An arginine on one helix of the target, a putative quinol monooxygenase from Phenylobacterium sp., stood out in this site, with several binder side chains gathered around it. The starting design, a 79-residue minibinder, laid its third helix across the target's helical surface and reached the edge of a neighbouring strand.

Target sequence: MAVIGLAVLLPSAEGRDAVMKALRDAVPKFHAEAGCELYALHESGDEIVIIEKFTDTASLDLHASGEALKAMRRAMKGLVEVKRSEVLNPLPIGGDAGVL

Starting binder: VIRILRKLLKKLKKAKGKEERKRYLNQVSAYFEKNRSKMRYPSQFFFLLSAARDYADDDDPEQFDEAIDALQKVLDRED

Computed backbone of the complex, before any changes:
């Protein structure tokens, strides 16, 4: 069963460029990880909102313990507040239009 | 499961130094993996536990402490 991730990040004003660089470096690597079906960045005001989709729990666990995420955490150290981080289970309604 | 994970996290939060953090993290991880099927938010707990491990490896006590606080908040949702 697919697993959805939601992350809301608030970079400091001084750190925003470095956070965006860290994301630009990391996201293609996340896309290459087995079971990563979506890792998509969005902007809402000053916040960066990330919507993620993984094939299953094992694929999410692989991402969570992976070297790319570890490197990204190091690059963002002290530059970002994690406002929200959630793992969501889909409630599909309406066929293809009701799923990510 | 949740009561025991709280005890282990309290012990982990009081850990002094890199070696003690690593040892107590292994205890939390072992108990969690044995019991994760009984939790409502096991993937969120694993994600944060992985972050805590990375910060312990990097000897980063501030980020480590924040990760432990976040783990405790996940357990608050379990109750």
């Amino acid at each position: 069963m697919a697993v959805i991730g939601l992350a809301v990040l608030l970079p400091s004003a001084e750190g925003r460029d470095a956070v965006m660089k860290a994301l630009r470096d990391a996201v293609p690597k996340f896309h290459a990880e087995a079971g990563c079906e979506l890792y998509a960045l969005h902007e809402s005001g000053d916040e960066i909102v990330i919507i993620e989709k993984f094939t299953d729990t094992a694929s999410l666990d692989l991402h969570a313990s992976g070297e790319a995420l570890k490197a990204m955490r190091r690059a963002m150290k002290g530059l970002v507040e994690v406002k929200r981080s959630e793992v969501l289970n889909p409630l599909p309604i309406g066929g293809d239009a009701g799923v990510l | 499961v949740i009561r025991i994970l709280r005890k282990l996290l309290k012990k982990l939060k009081k850990a002094k130094g890199k070696e003690e953090r690593k040892r107590y993290l292994n205890q939390v991880s072992a108990y969690f993996e044995k019991n994760r099927s009984k939790m409502r938010y096991p993937s969120q707990f694993f994600f944060l536990l992985s972050a805590a491990r990375d910060y312990a490896d990097d000897d980063d006590p501030e980020q480590f402490d924040e990760a432990i606080d976040a783990l405790q908040k996940v357990l608050d949702r379990e109750d």

All structures here were computed, and every outcome is a prediction from the modelled interface, not a measurement. Each candidate was made from the current lead and compared with it. Substitutions always refer to the binder.

## Candidate 1: F46K

With F46K, predicted affinity fell. F46, on the binder's third helix, had lain across the target's D61, A64 and S65, whereas lysine reached only D61 and formed no salt bridge with it. A flat ring probably covered this patch better than a thin, charged chain.

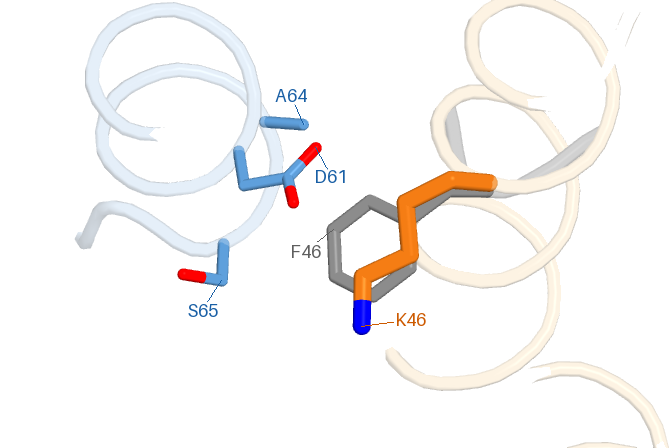
F46K near target D61, A64 and S65, with the old side chain in gray, the new one in orange and target residues in blue. In every panel, a dashed line is a polar contact in that particular model; the description keeps to bonds found in a majority of the models.

## Candidate 2: R36G

R36G was expected to hurt. The second-helix arginine had formed a salt bridge with target D61, and glycine made no lasting contact. Binder F46 also lost target S65, and binder A51 lost target R73, suggesting that the bridge helped seat the adjacent helix.

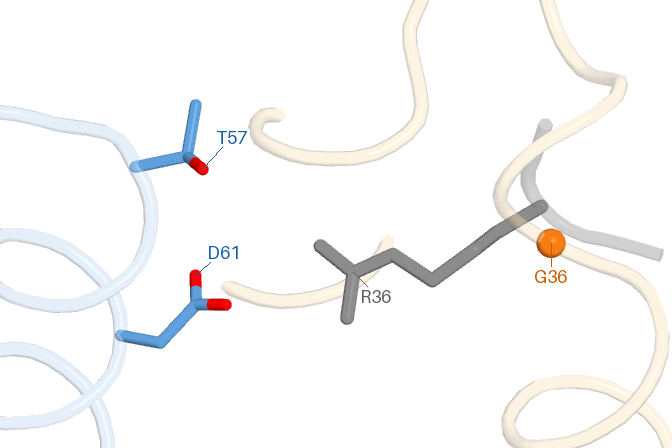
R36G beside target T57 and D61.

## Candidate 3: L48Q

L48Q increased predicted affinity and became the current lead. The third-helix leucine had no steady partner, and glutamine only grazed target S85. Around it, binder S43 moved from target V87 to L60, binder Q44 met target E86, and binder R77 traded its E86 salt bridge for a hydrogen bond to the target's V87 backbone. Binder D57 lost its bridge to target K70. A polar amide may have suited the strand edge better, though its faint contact alone did not explain the gain.

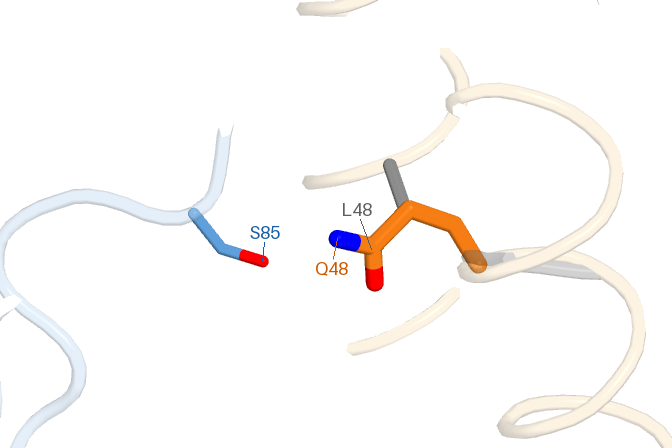
L48Q next to target S85.

## Candidate 4: S43I

The S43I binder was much less likely to bind, by the model. Serine, on the third helix, had touched target L60, and isoleucine added V3 and V87. However, binder Q44 lost its hydrogen bonds to the backbone of target S85 and V87. The branched side chain seems to have gained nonpolar contact by displacing its neighbour from the strand.

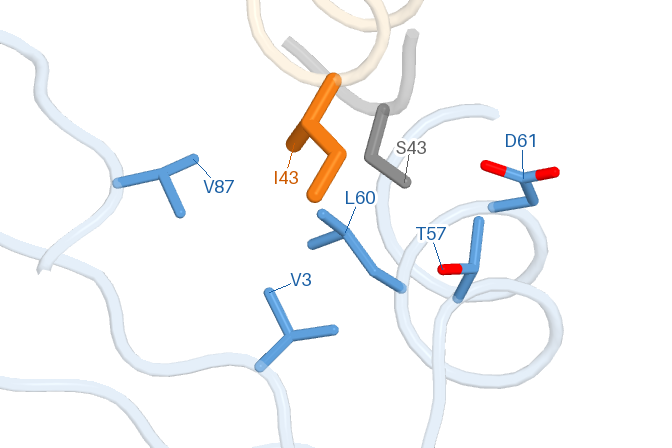
S43I among target V3, T57, L60, D61 and V87.

## Candidate 5: Y55N

Predicted affinity dropped sharply with Y55N. The tyrosine, further along the third helix, had rested against target R73, while asparagine held no partner. Binder D58 also switched its salt bridge from target R74 to K77. An aromatic ring offers arginine a broad surface, which a short amide probably could not replace.

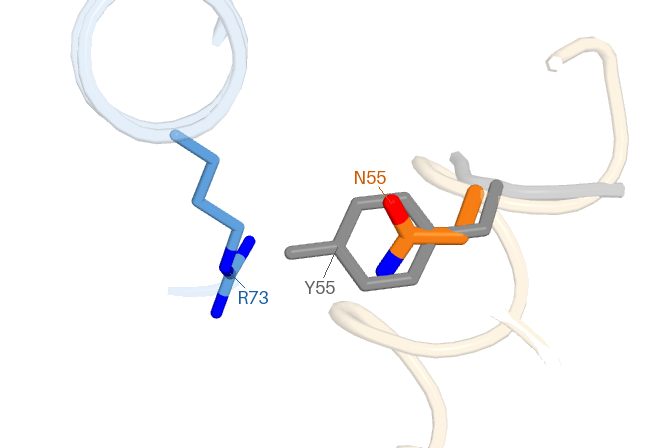
Y55N beside target R73.

## Candidate 6: S43G

The S43G design was predicted to bind more weakly. Where serine had sat against target L60, glycine only brushed L60 and V87, and binder R77 lost its hydrogen bond to the target backbone. Together with the isoleucine result, this suggested a spot that needed some side chain but had little spare room. Glycine also tends to destabilize helices.

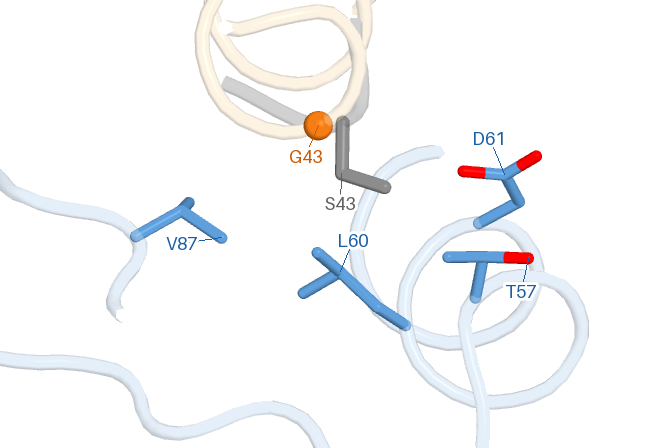
S43G with target T57, L60, D61 and V87.

## Candidate 7: R36M

R36M was expected to hurt badly. Methionine keeps much of arginine's length but cannot form its salt bridge to target D61. The complex could not be modelled reliably, so the new contacts were unknown. Both replacements pointed to a need for positive charge, without explaining why methionine fared worse than glycine.

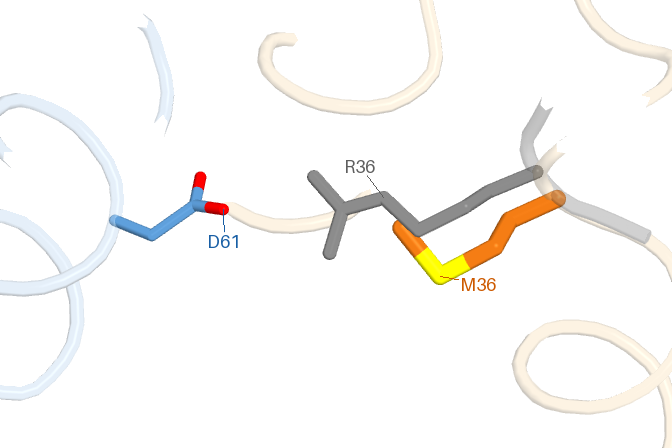
R36M near target D61.

## Candidate 8: Y41F/R77K

Y41F/R77K left predicted affinity about the same and was not kept. At loop position 41, either ring merely skimmed target V87 and N89. On the fourth helix, lysine replaced arginine's hydrogen bond to the target's V87 backbone with a salt bridge to E86. Both substitutions may have been tolerated, or their effects may have cancelled.

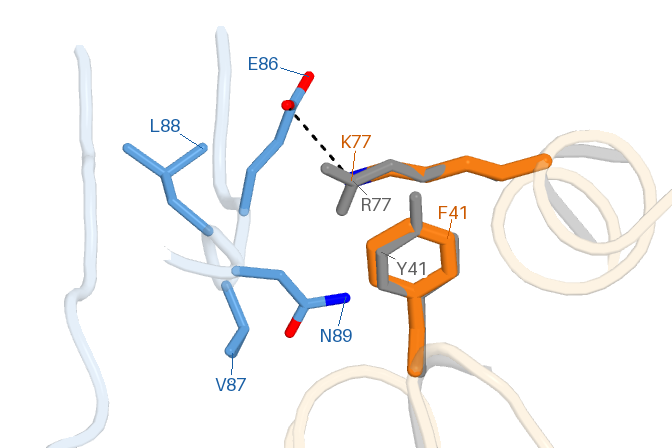
Y41F/R77K along target E86, V87, L88 and N89.

## Candidate 9: S43Y/Y55D

S43Y/Y55D made binding far less likely in the model. Y43 spread beyond target L60 to T57 and V87, while binder Q44 lost its hydrogen bond to the target's S85 backbone. D55 gave up the tyrosine's contact with target R73 for a salt bridge to K77. Crowding at 43 and the missing ring at 55 were both plausible causes, and could not be separated.

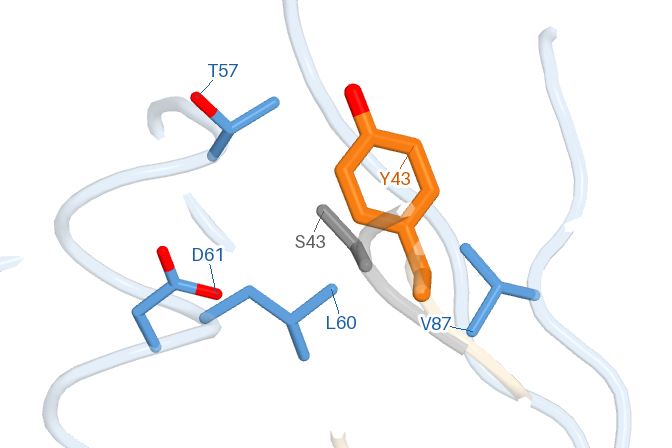
S43Y with target T57, L60, D61 and V87.

## Candidate 10: F46A

Predicted affinity decreased steeply with F46A. Phenylalanine had covered target D61, A64 and S65, but alanine scarcely reached D61. As with lysine, contact with A64 and S65 disappeared, supporting the idea that this position needed a broad side chain.

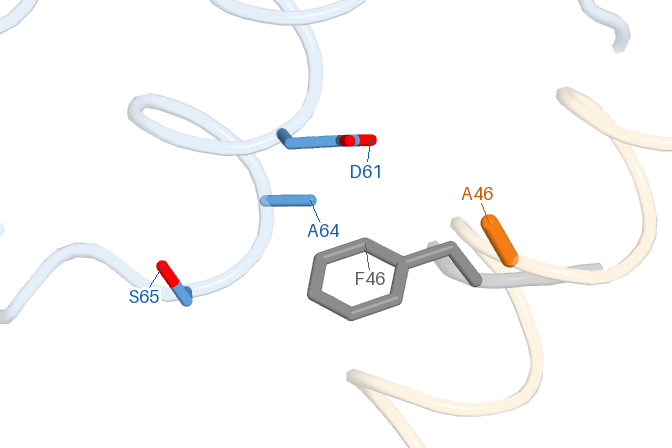
F46A opposite target D61, A64 and S65.

## Candidate 11: A51M

The A51M design was predicted to bind much more weakly. Both side chains touched target R73 from the third helix, so the extra length found no new partner. Binder S43 lost target L60, and binder R77 lost its bond to the V87 backbone. Methionine may have nudged the helix out of place, although the contacts did not clearly account for so large a loss.

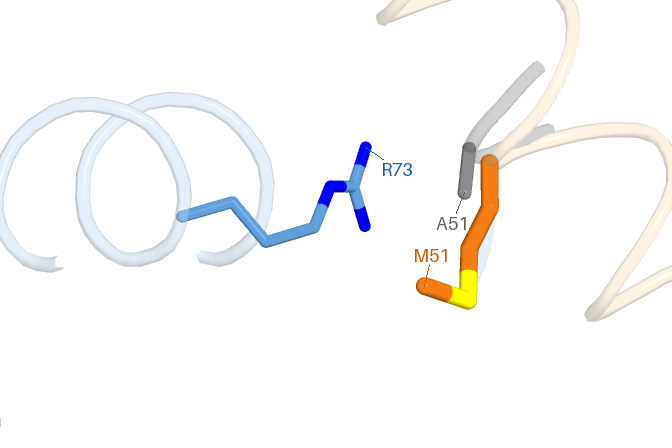
A51M against target R73.

## Candidate 12: F47V/S50L

With F47V/S50L, predicted affinity fell a long way. On the third helix, F47 had nestled against target A64 and L69, while S50 lay lightly near A64, S65 and R73. No trustworthy binding arrangement emerged for the new pair. Valine may have left a nonpolar gap, or leucine may have crowded a close approach.

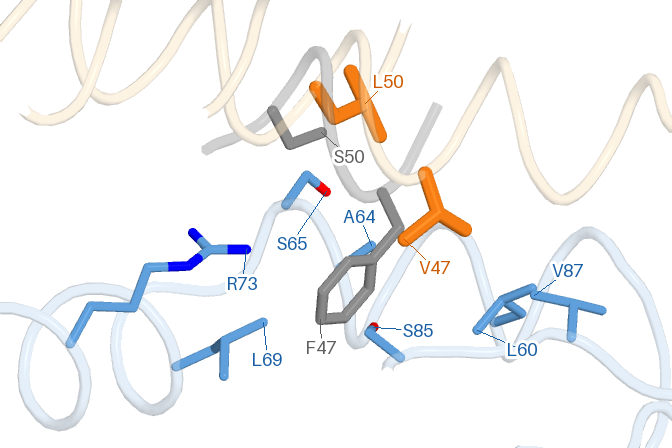
F47V/S50L amid target L60, A64, S65, L69 and R73.

## Candidate 13: D54Q

Predicted affinity rose with D54Q, making L48Q/D54Q the current lead. The third-helix aspartate had touched target K70 and formed a salt bridge with R73. Glutamine lay against both, hydrogen bonding to R73 and to the K70 backbone. Its extra reach and ability to donate hydrogen bonds apparently outweighed the lost charge, even as binder Q44 let go of the target's S85 backbone.

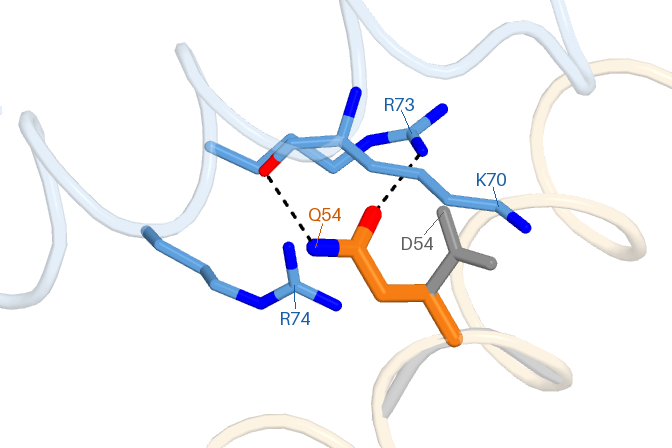
D54Q beside target K70, R73 and R74.

## Candidate 14: V28I

V28I made no real difference to predicted affinity and was set aside. Neither side chain at this second-helix position contacted the target steadily, as might be expected of a neutral change. Binder S50 lost its contact with target A64 at no evident cost.

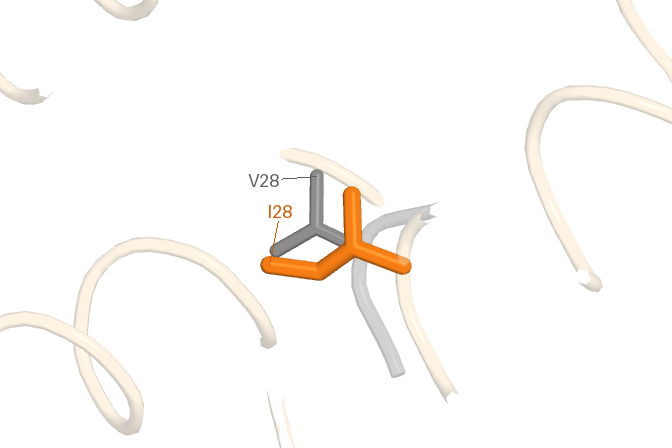
V28I, with no target residue close enough to be drawn.

## Candidate 15: S43Y/F46M

S43Y/F46M was expected to hurt severely. Tyrosine again extended to target T57 and L60 as well as V87, and binder Q44 lost both its contact with V87 and its backbone hydrogen bond there. M46 preserved the phenylalanine's contacts with target D61 and A64. The disruption resembled that seen with isoleucine at 43, but methionine could also have contributed.

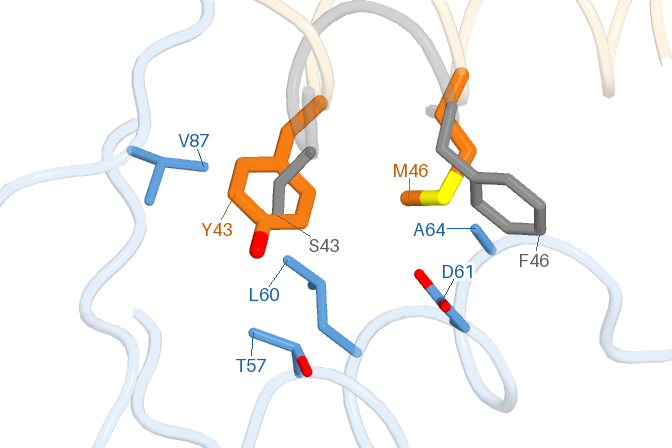
S43Y/F46M with target T57, L60, D61, A64 and V87.

## Candidate 16: F47Y/A51M

The F47Y/A51M binder was less likely to bind, by the model. Y47 kept the ring against target A64 and L69, and M51 still touched R73, but binder Y55 lost R73. Methionine may have crowded the tyrosine away. The penalty was milder than for A51M alone, but the lead had changed, so F47Y could not be credited.

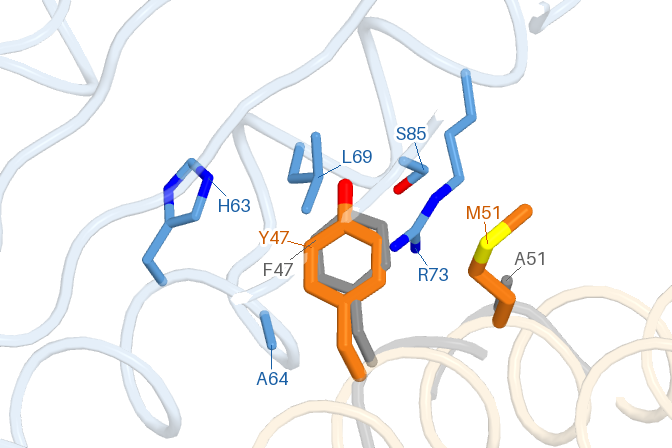
F47Y/A51M near target H63, A64, L69, R73 and S85.

## Candidate 17: S43D/F47E

S43D/F47E lowered predicted affinity greatly. D43 left target V87 for V3, T57 and L60 and hydrogen bonded to T57, but sat close to the negative D61. E47 kept target A64, lost L69 and approached target E52. Both new carboxylates thus faced like charges, making repulsion and the loss of the ring likely causes.

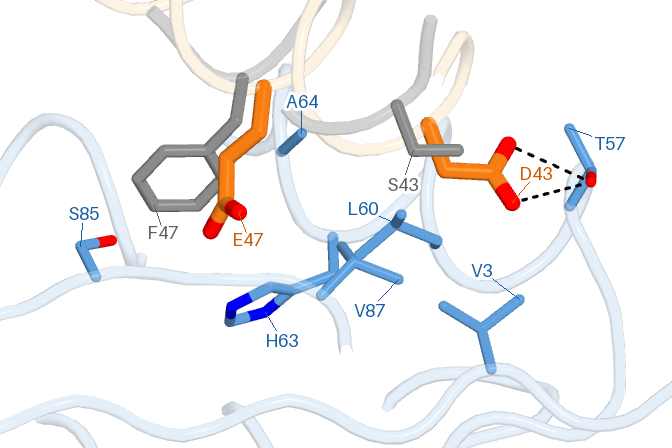
S43D/F47E among target V3, T57, L60, H63, A64, S85 and V87.

## Candidate 18: Q44N

Predicted affinity was essentially unchanged by Q44N, and the lead kept its glutamine. From the third helix, both amides leaned on target V87 and hydrogen bonded to its backbone. The amide group seemed to matter more than its exact reach.

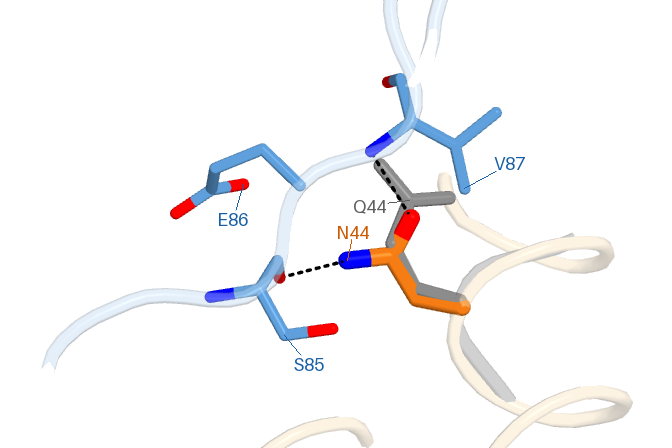
Q44N along target S85, E86 and V87.

## Candidate 19: D60Y/A70F

The D60Y/A70F design was predicted to bind more tightly and became the lead. In the binder's loop, Y60 exchanged a salt bridge with target K77 for contact with that lysine through its ring. On the fourth helix, A70 had no steady partner, whereas F70 spread across the target's strand residues V82, R84 and S85. Binder S43 gained a hydrogen bond to target D61, and binder Q44 regained the S85 backbone. The wider strand coverage was a plausible cause, but neither substitution was tested alone.

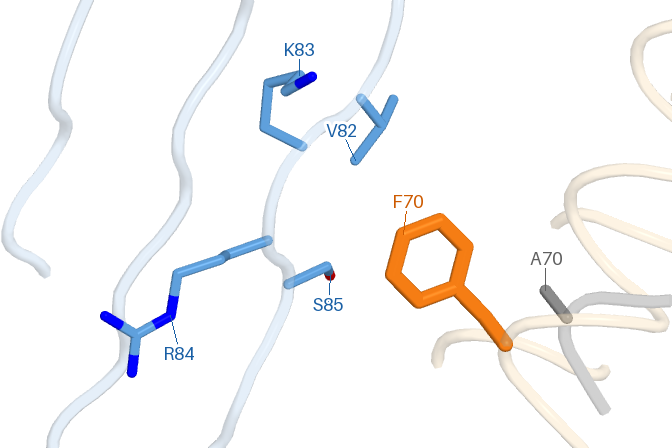
A70F against target V82, K83, R84 and S85.

## The resulting binder

The best design carried L48Q/D54Q/D60Y/A70F. Its predicted affinity was far above that of the start, and its interface was modelled with confidence.

Final binder: VIRILRKLLKKLKKAKGKEERKRYLNQVSAYFEKNRSKMRYPSQFFFQLSAARQYADDDYPEQFDEAIDFLQKVLDRED

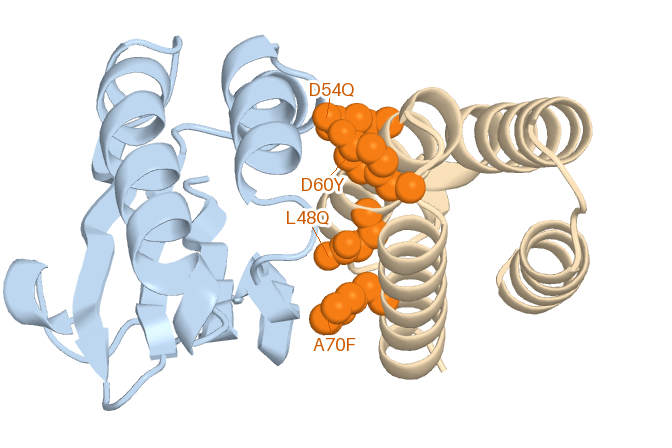
The whole final complex, with the target in pale blue, the binder in pale orange and side chains that differ from the start as orange spheres.

Over the target's helices, the predictions favored binder R36 paired with target D61, a broad ring at 46 covering A64 and S65, and probably phenylalanine at 47 against A64 and L69. Around target R73, they favored tyrosine at binder position 55, glutamine over aspartate at 54 and a small alanine at 51.

Along the target's strand, they favored an amide at binder position 44 for backbone hydrogen bonds, with serine beside it at 43 and glutamine at 48, which ended up hydrogen bonded to target S85. Aromatic residues at binder positions 60 and 70, facing target K77 and the V82 to S85 stretch, were favored as a pair.

The predictions argued against bulk at binder positions 43 and 51, glycine at 43, and removing the charge at 36 or the rings at 46 and 55. They also suggested keeping acidic side chains away from target D61 and E52. Extra contacts were not enough when they came at the expense of neighbouring backbone hydrogen bonds.